Q: The target is a dinitrogenase iron-molybdenum cofactor biosynthesis protein from Halorhodospira: MTVRHLKVADNEVQEATHPGSVRIAFATGDRHTVDQHFGLASGFAIYQVGCSGTRLLEVAAIEEPADAAPDCDRLTPRLEVVDGCAALYCNAIGAPAVRRLLAQQCQPRKVPPGTAIDAVIGRLIAQLRERPPAWLGRALRGDPPGEERFDAMEATGWRAD

The starting design is a 71-residue minibinder: SDYRELWREFSYEFGFEILESDLEELFRILEENPGKTADELIKILKGNPKFDAYELYVFARFLRWIERRAQ

Here is the predicted structure of the unmutated complex.
Amino acid sequence: MTVRHLKVADNEVQEATHPGSVRIAFATGDRHTVDQHFGLASGFAIYQVGCSGTRLLEVAAIEEPADAAPDCDRLTPRLEVVDGCAALYCNAIGAPAVRRLLAQQCQPRKVPPGTAIDAVIGRLIAQLRERPPAWLGRALRGDPPGEERFDAMEATGWRAD
Amino acid sequence: SDYRELWREFSYEFGFEILESDLEELFRILEENPGKTADELIKILKGNPKFDAYELYVFARFLRWIERRAQ
């Protein structure tokens, strides 16, 4: 399985000399809406988001080779694409993927199909300007998601049976 | 017990998104089942066809978080 990256190398959000920013990933096939299950996503758009605005950093497309084995690891390439993101927006996500995103300090967020990416970004910018929720504040500081005890509790076996 | 206030605190801390209709169903179930442990409530939630794996994961974390705070 291969990933094609289109990097967008313009840092207008960082030109605001004061506010911190976070990287936010969206599971998207059309670059405009959140329309994908995380584990099956055909692509991602990654934005830098701060209180002064937003900038598109990257668009990634997941290319599955025609001869891919049925049991190939579909999560690892997608987790690598969103590495360094504070949050990942998708329509659906399974428990193994949730656990792995949290282990890389990325907050999974499930939204209705067709949710507009610019609407999500607008809400995030508004939160940054007014009073960010605790998870977003931790992301701005580079802190972990903030429930270290969850690792011990999850080890006791939450599973979809 | 004020489950809505607890949810606001949990959501502020951990940032999980849940549809309003799913939250209302959770609160209805919790209010109808007083005195049950987190594990007992999770078992009830697993029987509800409204919730998929994501909602079950988030709600299990929420209920265990409440239970730990009560210690």
């Amino acid at each position: 399985m291969t990933v094609r990256h289109l990097k967008v190398a313009d840092n207008e959000v960082q030109e605001a000399t004061h506010p911190g920013s976070v990287r936010i990933a969206f599971a998207t096939g059309d670059r405009h809406t959140v329309d994908q299950h995380f584990g099956l996503a055909s692509g991602f758009a990654i934005y830098q988001v701060g209180c002064s605005g937003t900038r598109l950093l990257e668009v990634a497309a997941i290319e599955e080779p025609a001869d891919a084995a049925p049991d190939c690891d579909r999560l690892t390439p997608r987790l690598e694409v969103v590495d360094g993101c504070a949050a990942l927006y998708c329509n659906a996500i399974g428990a193994p993927a949730v656990r792995r995103l949290l282990a890389q300090q990325c907050q999974p967020r499930k939204v209705p199909p067709g949710t507009a990416i610019d609407a999500v970004i607008g809400r995030l910018i508004a939160q940054l300007r007014e009073r960010p929720p605790a998870w977003l504040g931790r992301a701005l500081r580079g802190d972990p998601p903030g429930e270290e005890r969850f690792d011990a509790m999850e080890a006791t076996g939450w599973r979809a049976d | 017990s004020d489950y809505r206030e607890l949810w606001r605190e949990f959501s502020y801390e951990f940032g999980f998104e849940i549809l309003e209709s799913d939250l209302e169903e959770l609160f209805r179930i919790l209010e109808e089942n007083p005195g049950k442990t987190a594990d007992e409530l999770i078992k009830i939630l697993k029987g509800n066809p409204k919730f998929d794996a994501y909602e079950l994961y988030v709600f299990a974390r929420f209920l265990r978080w409440i239970e730990r705070r009560a210690q």

How does it sit?

A: Every structure and binding effect here is computed, not measured. Binder Y12 and E13, on helix 1, meet target P133, A134 and R138, and the following loop runs past target R109 and P112. Helix 4 rests Y54 on target I93 and K110, and Y57 on target V98, L102 and W158.

Q: What does the first round, F14R+L56I, do?

A: No real change is expected, so the start remains the running best. R14 trades a backbone hydrogen bond with target Q107 for one with R109 and pairs with target E147. Binder position 56 loses only a faint contact.

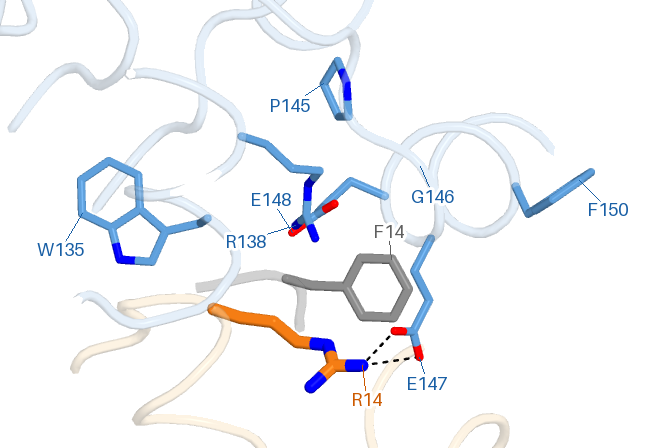
F14R near target R138 and E147, with the old side chain gray, the new one orange and target residues blue. Throughout, dashed lines are the polar contacts of just the one model drawn; the discussion ignores those that don't recur across predictions.

Q: And E13W+L56A?

A: It comes out level and is dropped. W13 loses the salt bridge to target R138 but keeps the backbone bond and leans on target A134, which may compensate.

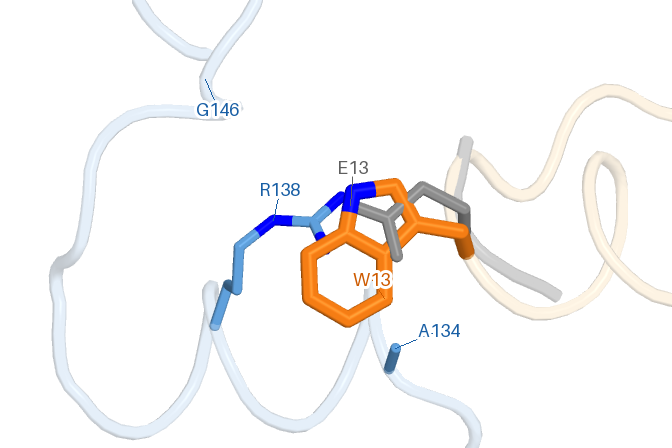
E13W beside target A134 and R138.

Q: What about Y12W+F14W+E17D+R64S?

A: Again, little difference is expected. W12 still covers target P133 and W14 adds a backbone bond to target R109, while D17 loses its salt bridge and S64 leaves target M153.

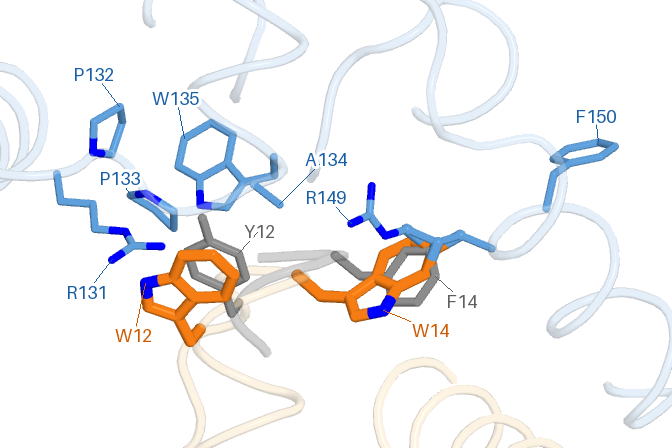
F14W and Y12W around target P133, A134 and W135.

Q: E55Q+Y57F?

A: This looks neutral too. Q55 gives up the salt bridge to target K110. F57 covers the same hydrophobic patch as tyrosine, suggesting the hydroxyl is dispensable.

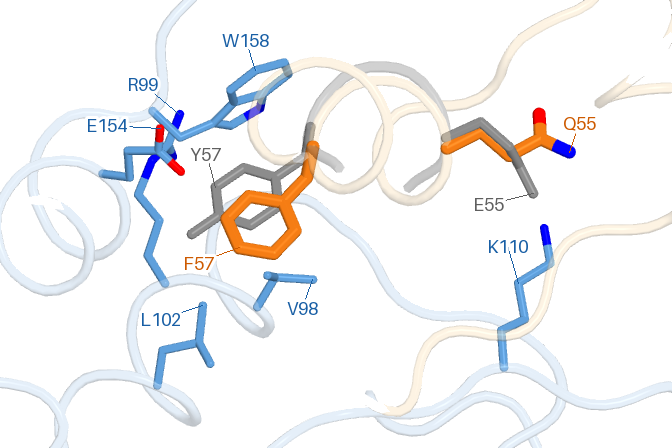
Y57F and E55Q with target V98, L102, K110 and W158.

Q: How does E13L+A53R fare?

A: It is expected to hurt, so the start stays. Leucine cannot keep E13's salt bridge to target R138, and arginine adds bulk near target W158. No reliable pose emerges, but W13 lost that bridge harmlessly, so its loss alone seems an unlikely cause.

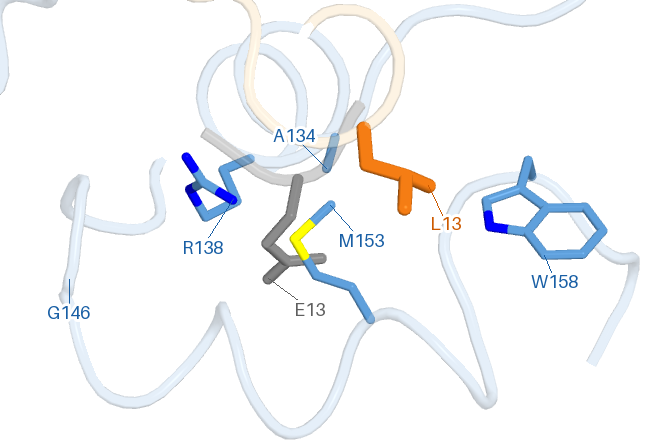
E13L near target A134 and R138.

Q: What comes of L19E+I66L?

A: The pair is expected to help and becomes the running best. E19 lets go of target P112, and binder position 66 has no steady contact either way. Binder Y12 and E13 gain bonds to target R131, but they also did in a neutral round, so the contacts leave the gain unexplained.

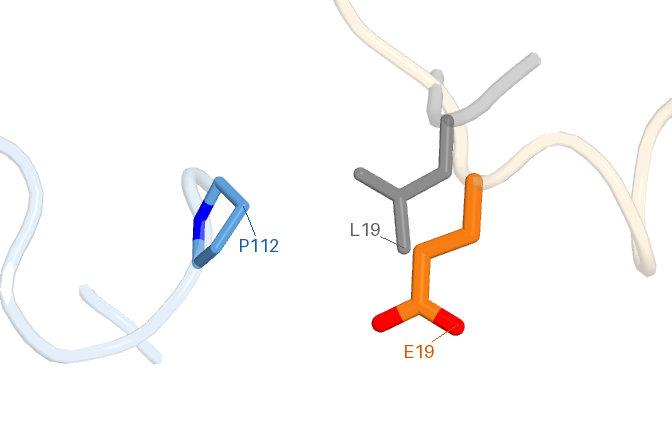
L19E beside target P112.

Q: From there, F14L+E55R?

A: Expect it to hurt badly. F14 made backbone bonds to target Q107 and R109, and E55 paired with target K110. The variant cannot be placed reliably, though R55 might repel that lysine.

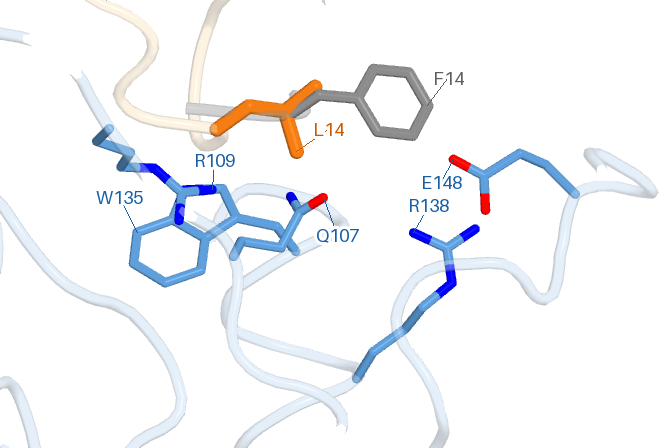
F14L laid onto the earlier pose, near target Q107, R109 and W135.

Q: And F14L+R64I?

A: This is also expected to hurt greatly, again with an uncertain pose. R64 only grazed target E154, so suspicion falls on the shared F14L, although no round isolates it.

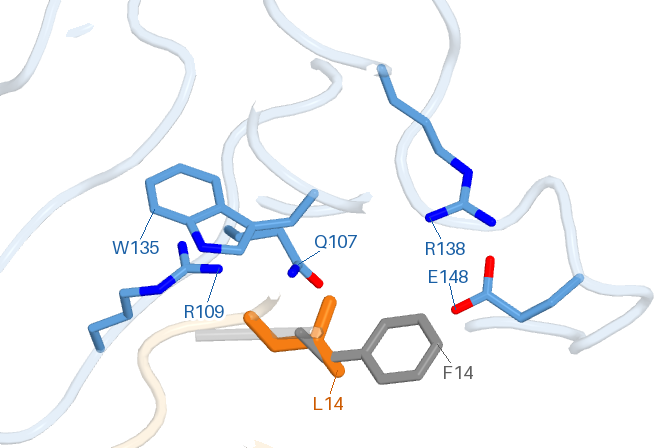
F14L from this variant, overlaid on the earlier pose by target W135, R138 and E148.

Q: What about F14Y+Y54L?

A: It is expected to hurt. Y14 keeps the backbone bond to target R109 but loses the one to Q107. L54 moves from target I93 toward V98 and P108 and drops the hydrogen bond to target K110's backbone. Either loss could matter.

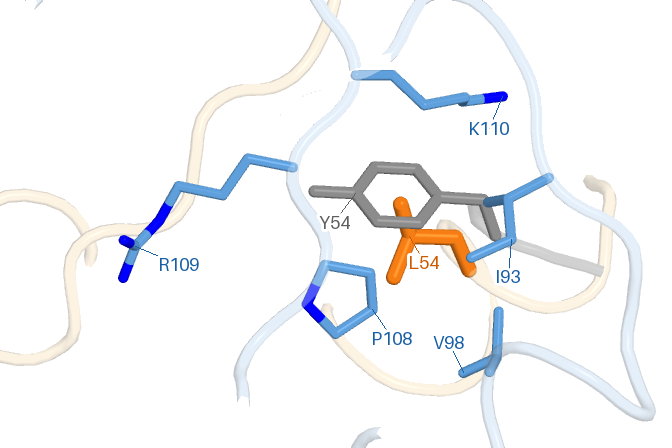
Y54L among target I93, V98, P108 and K110.

Q: Y12D+F16W+A53S+Y57V?

A: Together they are expected to help greatly, giving a new running best with a shifted pose. Where F16 only brushed the surface, W16 lies against target V98, L102, Q107 and P108 and hydrogen-bonds to E147. The smaller V57 moves to target A95, which S53 now just skims, perhaps making room for the tryptophan. D12 bonds to the backbone of target A134 and W135. No single replacement can take the credit.

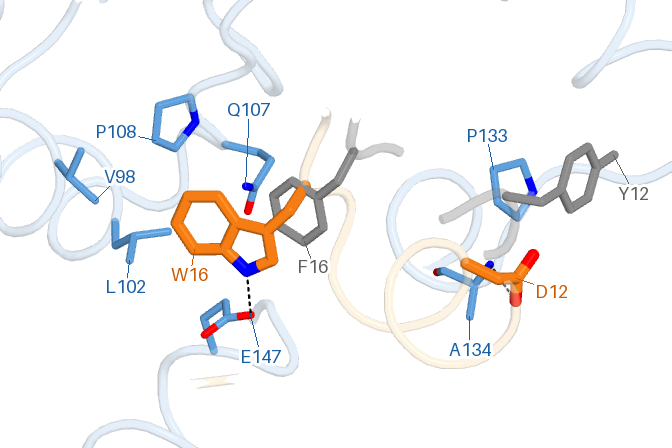
Y12D and F16W with target V98, L102, P133 and A134.

Q: What does E17D+R68F do?

A: It is expected to hurt severely. D17 keeps the salt bridge to target R109, F68 moves from target F150 to M153, and binder E19 loses a regained contact with target P112. These modest changes don't explain so large a drop.

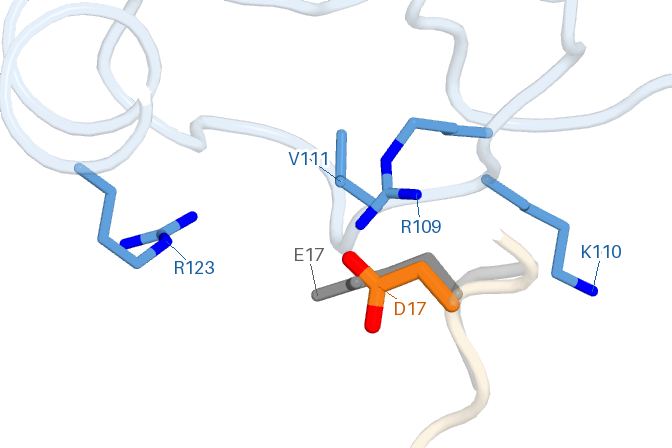
E17D near target R109 and R123.

Q: And E17S+A60V?

A: This pair is expected to help and is carried forward. S17 exchanges the salt bridge to target R109 for a hydrogen bond to target K110's backbone. V60 offers target W158 more hydrophobic surface than alanine did. Either may contribute.

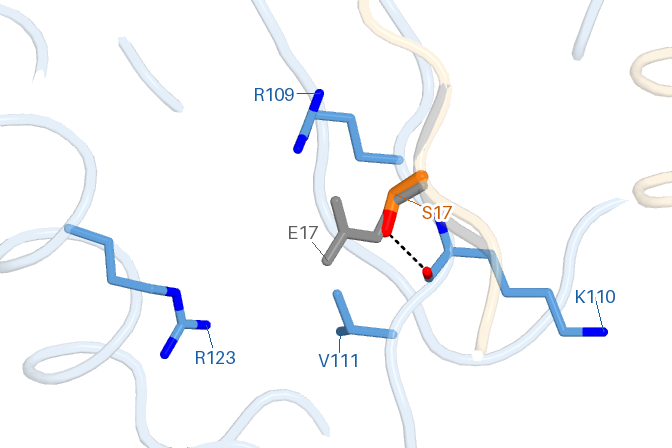
E17S beside target R109 and K110.

Q: How about F14M+S17E+E19A+R68M?

A: The set is expected to hurt a great deal. E17 recovers its salt bridge but loses the bond to target K110, A19 leaves target P112, and binder E13 loses its bridge to target R138. New packing of M14 and M68 against target F150 apparently doesn't compensate.

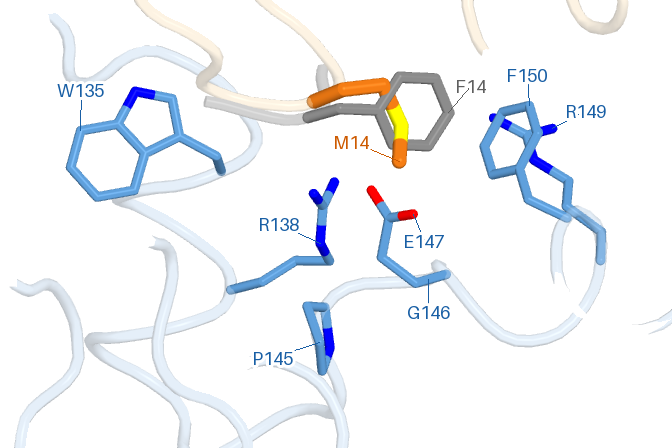
F14M near target G146, E147 and F150.

Q: W16F+S17E+E19F+S53A?

A: Expect this to hurt sharply, despite extra packing by F19 and A53. F16 no longer reaches target V98 and P108, and E17 swaps the backbone bond for salt bridges to target R109 and R123. Filling the patch and bonding to the backbone may matter more than pairing charges.

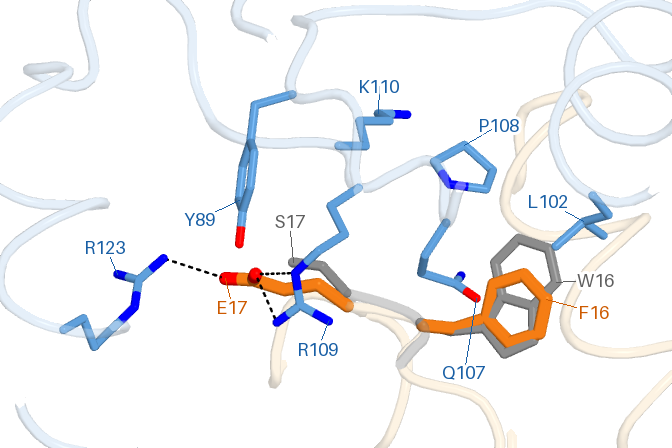
W16F and S17E with target L102, Q107, R109 and R123.

Q: What about Y54R+R61I?

A: It is expected to hurt heavily, and no dependable pose results. The replacements remove the ring that sat on target I93 and K110 and the charge that paired with target E148, both plausible causes.

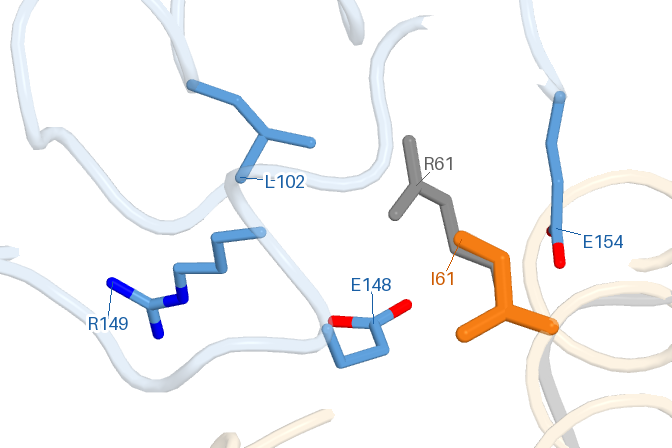
R61I laid onto the earlier pose, near target E148 and R149.

Q: D12Y+R64K?

A: That is expected to hurt. Y12 keeps a backbone bond to target A134 but loses the one to W135, and binder W16 slips off target Q107. Binder position 64 makes little contact either way, so D12Y seems the likelier cause.

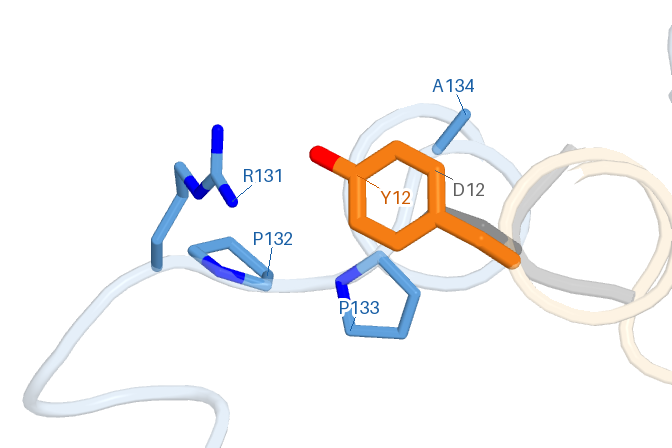
D12Y beside target P133 and A134.

Q: And E19L+V57P?

A: These are expected to hurt as well. L19 adds contact with target V111, while P57 moves from target A95 to W158. Proline may distort helix 4, which would fit binder Y54 losing its bond to target K110.

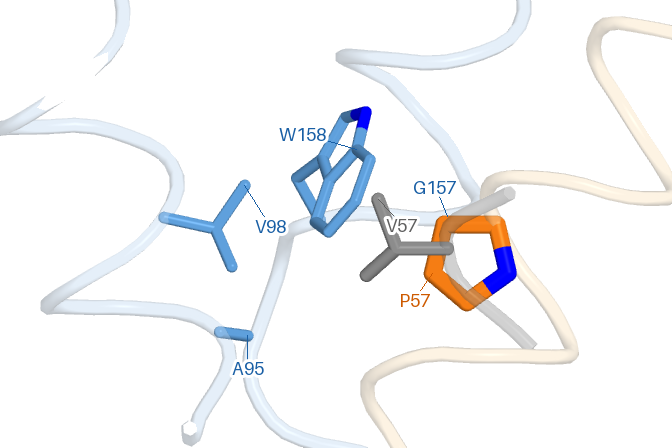
V57P near target A95, V98 and W158.

Q: Which design is best overall?

A: The one carrying Y12D+F16W+E17S+L19E+A53S+Y57V+A60V+I66L, predicted to bind far better than the start and with a confidently modelled interface: SDYRELWREFSDEFGWSIEESDLEELFRILEENPGKTADELIKILKGNPKFDSYELVVFVRFLRWLERRAQ

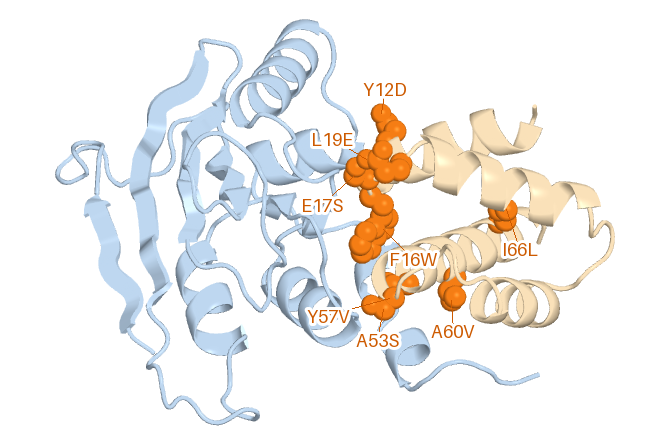
The final complex, with the target pale blue, the binder pale orange and side chains that differ from the start as orange spheres.

Q: So what does this target want from a binder?

A: The predictions favor tryptophan at binder position 16, covering target V98, L102 and P108, with valines at binder 57 and 60 against target A95 and W158. They also favor hydrogen bonds to the target's backbone: from binder D12 to A134 and W135, and from binder S17 and Y54 to K110. Around these, the favored design keeps F14 and E19, and pairs E13 with target R138, D52 and E55 with target K110, and R61 with target E148.

They disfavor designs with leucine or methionine at binder position 14, a smaller ring at 16, nonaromatic residues at 54, arginine at 55, proline at 57, or hydrophobic residues at 19, 61 or 68. Because the replacements always come in groups, each preference remains an inference.